# Refining a minibinder against a CarD-like domain

The starting design is a 70-residue minibinder that lays its fourth strand alongside a strand of its target, the CarD-like/TRCF RNAP-interacting domain-containing protein of a Chloroflexota bacterium.

Target: MMQFKVGDYVVHFSYGPGQIVNLEKKQLFGGEARLYYEIMTPKNAVWVPVEPGAKSTLRSVTSKSDLSTYRQILKSKPTTLSKEHRVRHLELTDRLKNGSFQILCEVVRDLTAHGWSKPLSDVDAALLRRVYDNVCQEWSITANITIVEANKYIGALLSEAKQAHKDSS

Starting design: MKVRKRIDEDGILKIYIDEKDNTVEIELEREGSNKYPKIFIISPKNKEEAKKTFDQAEEVAKKIAKKLLK

Here is the predicted structure of the unmutated complex.
């Protein structure tokens, strides 16, 4: 059963948000040709089998009606992350395996807050950059705004959250 | 595991083959090009098929790369 069609916006677990631009049968190995989605992301062209095998790697972008929920998540009180770099990295990468938009927003909130009192480590900053960019890209698609507008909007939400944190102390 | 190979004498084509959790990826990139890297995801049904796929992936990547260089 084909879940997506040409024109659909999707999120790949590893390569982020993109658009399906083609359906193509390819015979990459001996045996039958298989149907592939051709997905264009900002950085890659990715061919993903229509039949996912052992694991699904695609989901739809989040719906516009859910954006108010994710706005509130980004502004909500962050959860405290482990102070130990290795433990924190394992916890975050494990959470990101599912790749839901809610989880992406929670990671952005929590990692941003982790850096309020002390600069993030290089590893944490790189992870935050990747997840933040994915959130902005998906938001821009769903809200039908530019990536620049999404960056500005989400950045403002995080700044408001930081100010609210300061005011409550 | 990653395998980096040069396929074309007139240019450098990078091939990365990675196997993790029954997934095999072939990444093709022409060095010096501003074209997006092309990534092929192969989703074997089980670990045995994944091993066969990984063992064959270099030859498959070379075939794909030859078509792309035309």
């Amino acid at each position: 059963m084909m879940q997506f069609k040409v024109g659909d916006y999707v999120v790949h677990f590893s390569y982020g948000p993109g658009q399906i631009v083609n359906l193509e049968k390819k015979q990459l190995f001996g045996g039958e040709a298989r149907l592939y989605y051709e997905i264009m992301t900002p950085k890659n062209a990715v061919w993903v089998p229509v039949e996912p095998g052992a694991k699904s790697t695609l989901r739809s972008v989040t719906s516009k009606s859910d954006l108010s929920t994710y706005r509130q998540i980004l502004k909500s009180k962050p959860t405290t992350l482990s102070k130990e770099h290795r433990v924190r990295h394992l916890e975050l990468t494990d959470r990101l395996k599912n790749g839901s938009f809610q989880i992406l927003c929670e990671v952005v909130r929590d990692l941003t807050a982790h850096g309020w009192s002390k600069p993030l480590s290089d590893v944490d900053a790189a992870l935050l950059r990747r997840v933040y960019d994915n959130v902005c890209q998906e938001w821009s698609i769903t809200a039908n705004i530019t990536i620049v507008e999404a960056n500005k909007y989400i950045g403002a939400l995080l700044s408001e959250a930081k100010q609210a944190h300061k005011d409550s102390s | 595991m990653k395998v980096r190979k040069r396929i074309d004498e007139d240019g450098i084509l990078k091939i990365y083959i990675d196997e993790k959790d029954n997934t095999v990826e072939i990444e093709l990139e022409r060095e010096g090009s501003n074209k997006y890297p092309k990534i092929f995801i192969i989703s074997p049904k089980n670990k045995e098929e994944a091993k066969k796929t990984f063992d064959q992936a270099e030859e498959v990547a070379k075939k794909i790369a030859k078509k792309l260089l035309k």

All structures and effects on binding here come from computation, not experiment. Residues belong to the binder unless marked as the target's.

P37, I39 and I41 pair through backbone hydrogen bonds with target A45 and W47. The side chains of I39 and I41 cover target Y15, V46 and V48, while F40 lies against target K26, L28 and W47. Nearby, I42 and the binder's helix meet the hydrophobic target loop residues L28 and F29.

Mutant 1. The P37Y+K38M+I41Y change is predicted to hurt binding. All three sites lie in the pairing strand, where K38 rests on target W47 and I41 on target V46, V48 and P49. Tyrosine may crowd this surface, but the mutant has no reliable bound arrangement to show the cause.

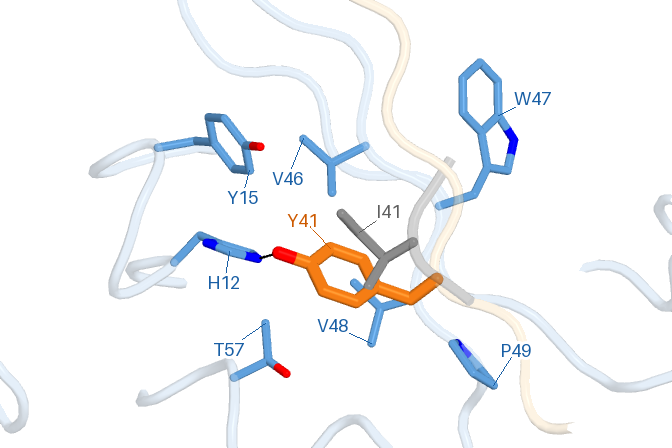
I41Y beside target V46, V48 and P49, with the old side chain gray, the new one orange and target residues blue. Throughout, dashed lines are the polar contacts of just the one model drawn; only those that persist from model to model count as bonds in the text.

Mutant 2. For the Q56F variant, predicted affinity declines sharply. Q56 leans from the helix onto target F29, whereas the mutant cannot be placed with confidence. Aromatic rings often pack well together, but there may be no room for another here.

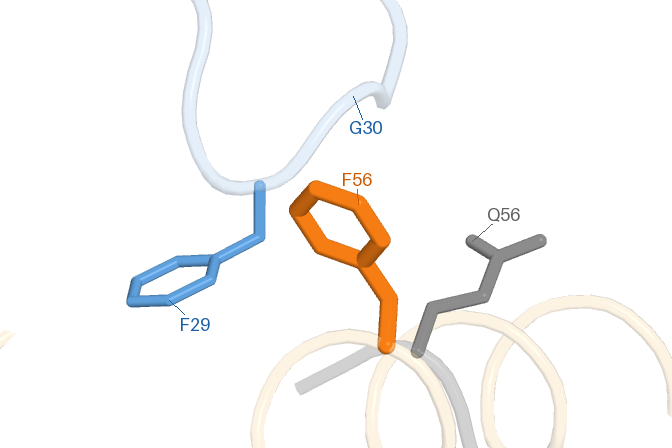
Q56F beside target F29 and G30.

Mutant 3. Should L68Y be made, recognition of the target is expected to improve. Leucine, near the helix's end, makes no lasting contact, while tyrosine hydrogen-bonds to target K26. Its longer reach and hydroxyl probably suit this polar rim. This mutant becomes the working design.

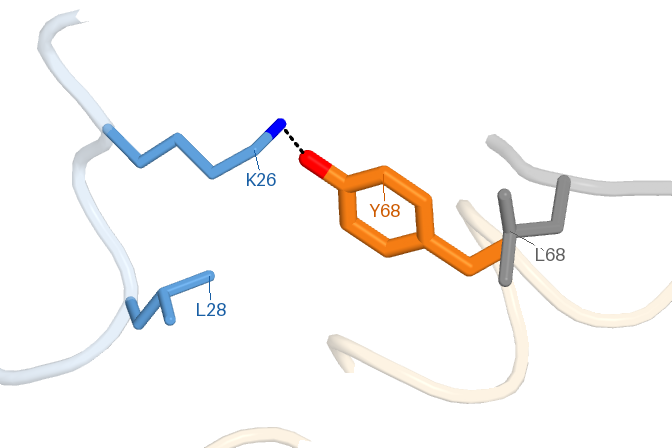
L68Y beside target K26 and L28.

Mutant 4. The I39F+S43Q+I64M change is predicted to hurt binding badly. Beforehand, I39 sits against target Y15, N44 and V46, the backbone of loop residue S43 bonds to target R34, and I64 touches target L28. No dependable complex emerges afterward. Phenylalanine may overfill its site, though its effect is not isolated.

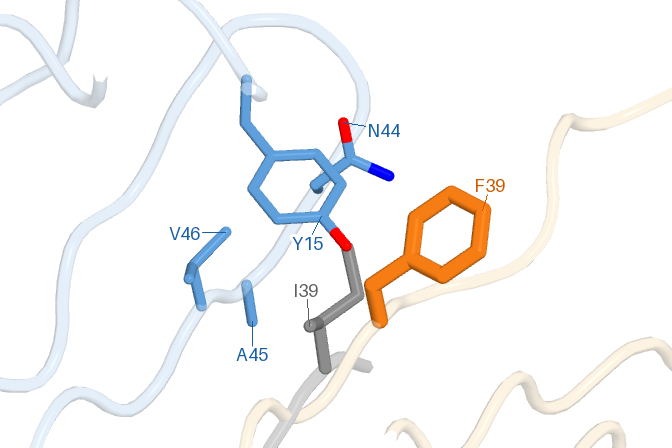
I39F beside target Y15, N44 and V46.

Mutant 5. For the K45E+K52M+Q56V variant, computed affinity holds about steady, although the binder sits differently. Loop residue 45 trades a salt bridge with target E32 for a backbone hydrogen bond to target E51, whose like charge may offset the gain. In the helix, M52 retains contact with target F29, which V56 only grazes. The substitutions are not kept.

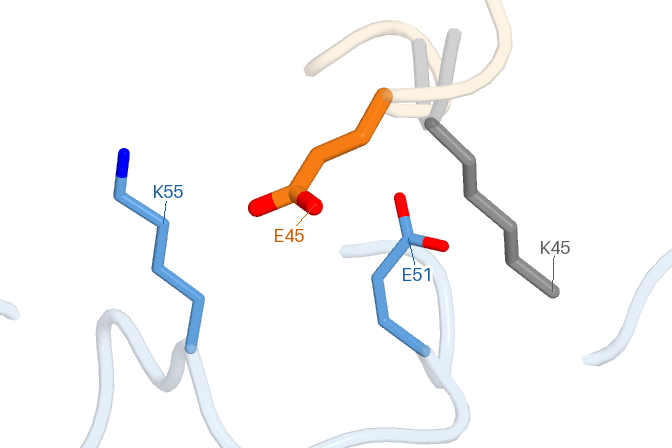
K45E near target E51 and K55, with the old binder laid onto the new pose.

Mutant 6. Should Y68N be made, recognition is expected to deteriorate. The hydrogen bond to target K26 disappears, and K52 and T53 lose touch with target F29. Asparagine is polar but probably too short to stand in for tyrosine.

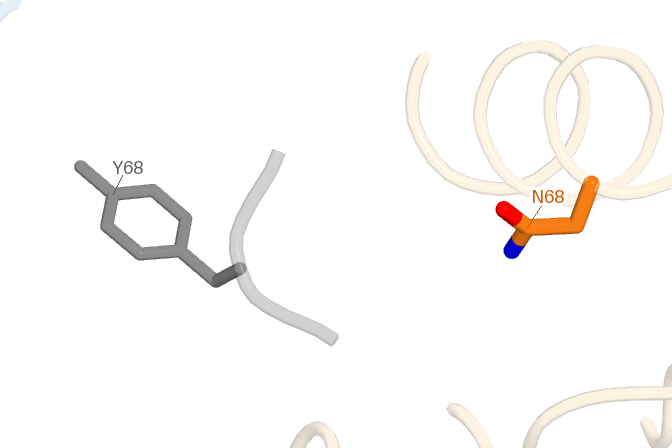
Y68N, with the old binder laid onto the new pose and no target residue near enough to draw.

Mutant 7. The F40H+K45M+Y68N change greatly hurts modelled binding. It replaces the ring lying on target L28 and W47, the lysine paired with target E32 and the tyrosine bonded to target K26. The mutant's placement is uncertain. Y68N is already unfavorable alone, and a more polar ring at 40 may add to the cost.

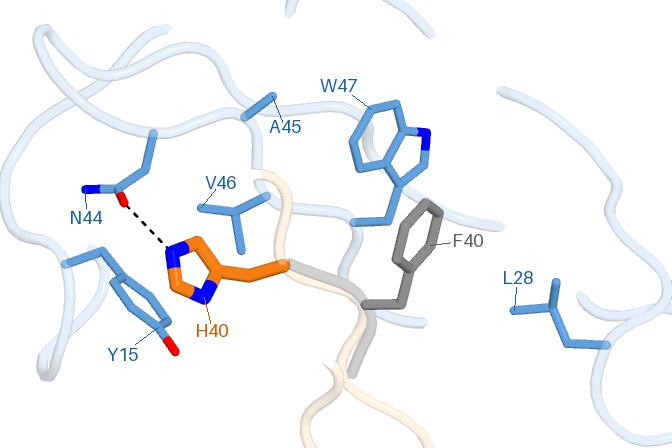
F40H beside target L28 and W47.

Mutant 8. For the I39V+S43E+Q56E variant, predicted affinity improves. The smaller V39, still β-branched and suited to a strand, preserves isoleucine's packing and backbone bonds. E43 exchanges the bond to target R34 for one to the backbone of target G53 and touches target P49, while E56 merely brushes target F29. Because D21 loses a salt bridge to target K55 and Y68 its hydrogen bond, the contacts do not fully explain the gain. All three substitutions enter the working design.

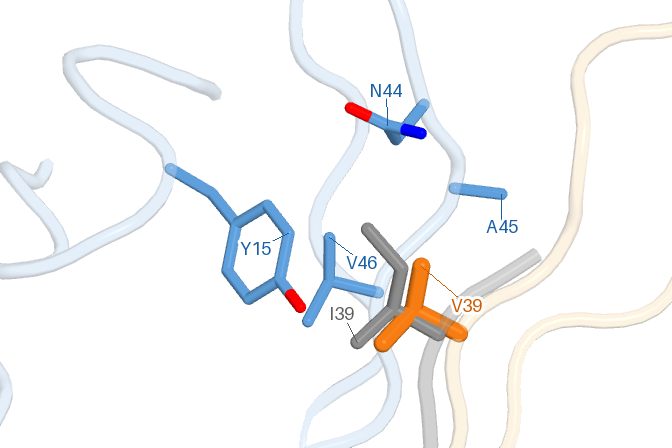
I39V beside target Y15, N44 and V46.

Mutant 9. Should V39L+F40E+I64K be made, recognition is expected to deteriorate severely. F40 and I64 both cover target L28, and charges there would plausibly shed water with little compensation. Leucine also removes the β-branch beside target V46. No trustworthy complex is available to separate these effects.

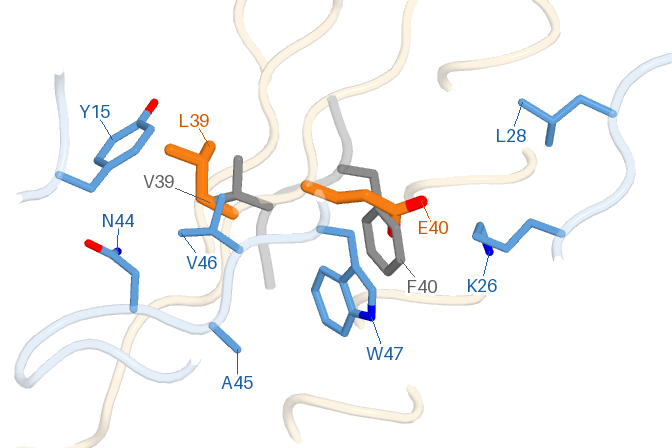
V39L and F40E near target Y15, L28, V46 and W47.

Mutant 10. The I42W change is predicted to hurt binding greatly. At the strand's end, isoleucine fits against target L28 and F29. Tryptophan leaves target L28 and reaches target R34 and Y36 instead. It touches more of the target, but its bulk probably fits less well.

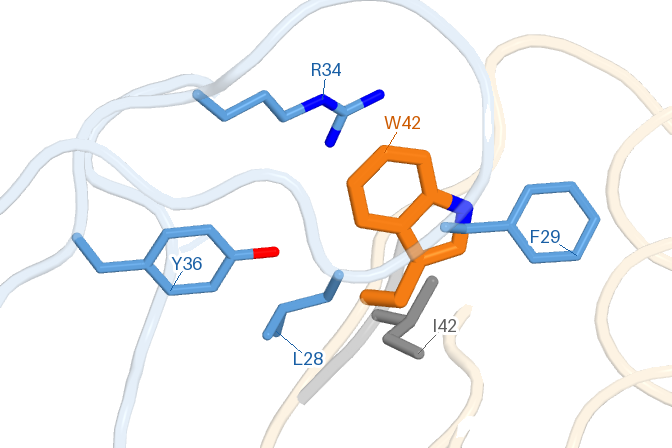
I42W among target L28, F29, R34 and Y36.

Mutant 11. For the E31P+K35E+P37A variant, computed affinity declines. Loop positions 31 and 35 make no persistent contact before or after, and A37 keeps the backbone bond to target A45. K20 now approaches the like-charged target K97, and proline may strain the loop, but the cause is unclear.

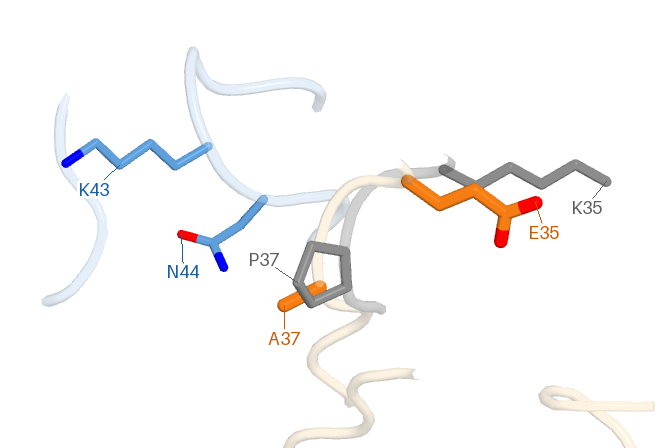
P37A and K35E near target K43 and N44.

Mutant 12. Should E27D+F40Y+E56T be made, recognition is expected to deteriorate markedly. In the third strand, D27 loses a faint contact with target N44, while Y40 adds target K26 and T56 settles on target F29. Elsewhere T53, I64 and Y68 lose their packing, suggesting a less well seated helix.

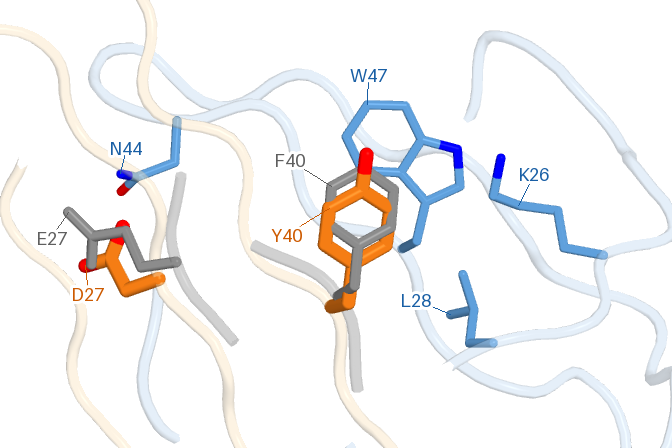
F40Y and E27D near target K26, L28, N44 and W47.

Mutant 13. The D21E+K38V+I64L change is predicted to help binding. Loop residue E21 stays clear of the target, V38 has less contact with target W47 than lysine had, and L64 still covers target L28. The benefit may be indirect, since I41 now meets target Y15 and Y68 hydrogen-bonds to target E24 and K26. The working design takes all three.

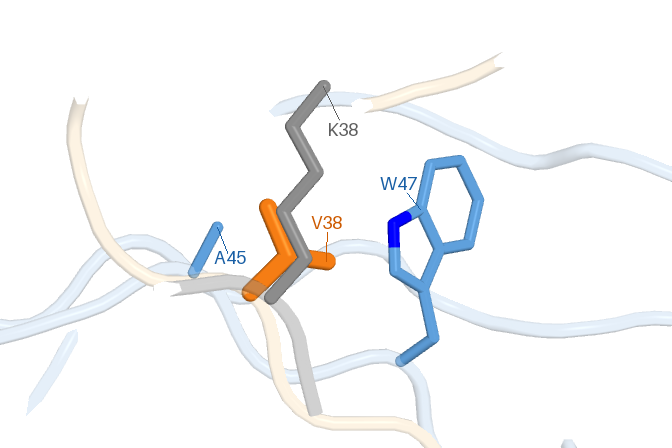
K38V beside target A45 and W47.

Mutant 14. For the K35E+Y36P+P37A variant, predicted affinity improves. Position 35, previously unengaged, forms a salt bridge with target K43. P36 replaces tyrosine's broad packing with a backbone hydrogen bond to target N44, and A37 maintains strand pairing. K35E and P37A also occur in mutant 11, so their value seems to depend on context, perhaps on proline shaping this loop. All three are carried forward.

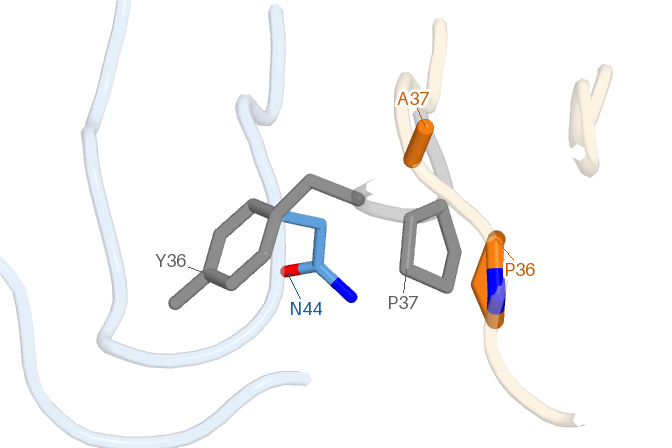
Y36P and P37A beside target N44, with the old binder laid onto the new pose.

Mutant 15. Should E21K+F40D+I41V be made, recognition is expected to deteriorate steeply. E21 only skims target K55 and K97, whereas F40 lies on target L28 and W47, and I41 on target V48 and P49. The mutant finds no convincing placement. Lost hydrophobic packing is a likely cause, though repulsion between lysines could contribute.

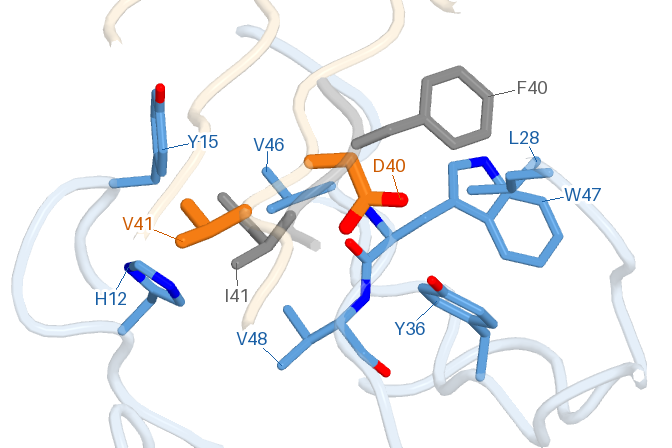
I41V and F40D near target L28, W47 and V48, with the mutant laid onto the earlier design's pose.

Mutant 16. The F40Y change hurts modelled binding. The ring keeps target W47 but leaves target K26 and L28, and Y68 loses its hydrogen bond. Even an added hydroxyl appears to disturb this largely nonpolar site.

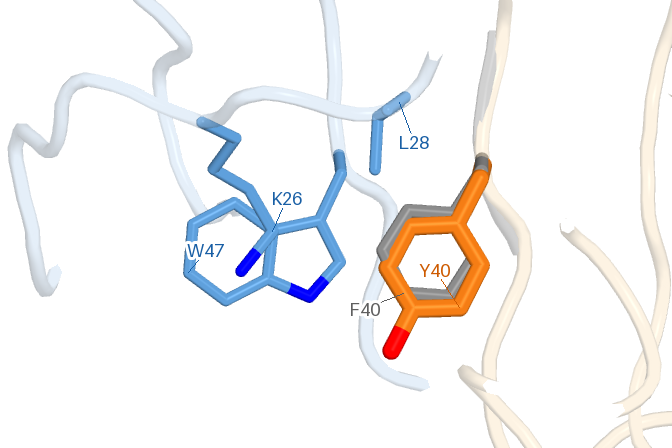
F40Y beside target K26, L28 and W47.

Mutant 17. For the F40L+I42T+A57L variant, computed affinity declines sharply. L40 swaps contact with target K26 for target Y36, while T42 and L57 still meet target F29. Farther along the helix, L64 loses target L28 and Y68 its bond to target K26. Smaller strand residues and a larger helix residue may together shift the helix.

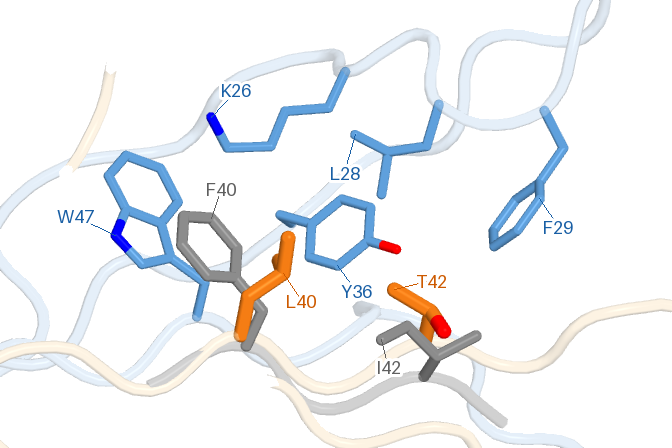
F40L and I42T among target K26, L28, F29, Y36 and W47.

The best design is mutant 14, predicted to bind far better than the start through a confidently modelled interface. It carries D21E+K35E+Y36P+P37A+K38V+I39V+S43E+Q56E+I64L+L68Y.

Final design: MKVRKRIDEDGILKIYIDEKENTVEIELEREGSNEPAVVFIIEPKNKEEAKKTFDEAEEVAKKLAKKYLK

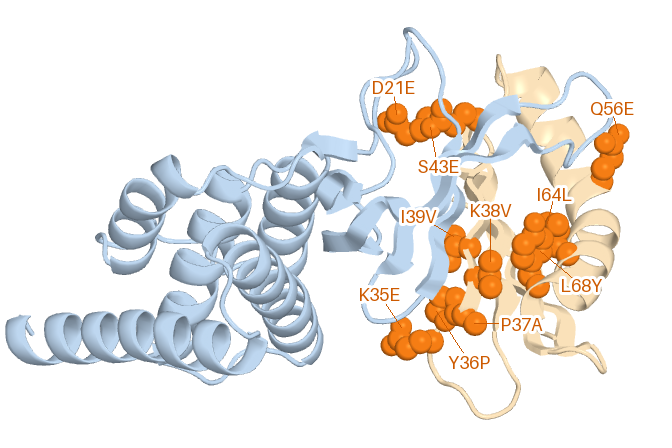
The final complex, with the target pale blue, the binder pale orange and side chains that differ from the start as orange spheres.

The predictions favor a binder whose strand pairs with target A45 and W47 through positions 37, 39 and 41. That strand does best with compact, β-branched hydrophobic residues at 39, 41 and 42, and with phenylalanine at 40 against target L28 and W47. Every mutant replacing F40 fares worse, although only tyrosine is tested alone. Along the helix, modest side chains at 53, 56, 57 and 60 surround target F29, and an aliphatic residue at 64 covers target L28.

At the rim, the predictions favor polar partners: tyrosine at 68 for target K26 and, less certainly, glutamates at 35 for target K43 and at 25 and 27 for target Y15. They disfavor large aromatics at 42 and 56 and a short side chain at 68. On the evidence of combined substitutions, they also argue against aromatics at 39 and 41 and charges at 40 and 64.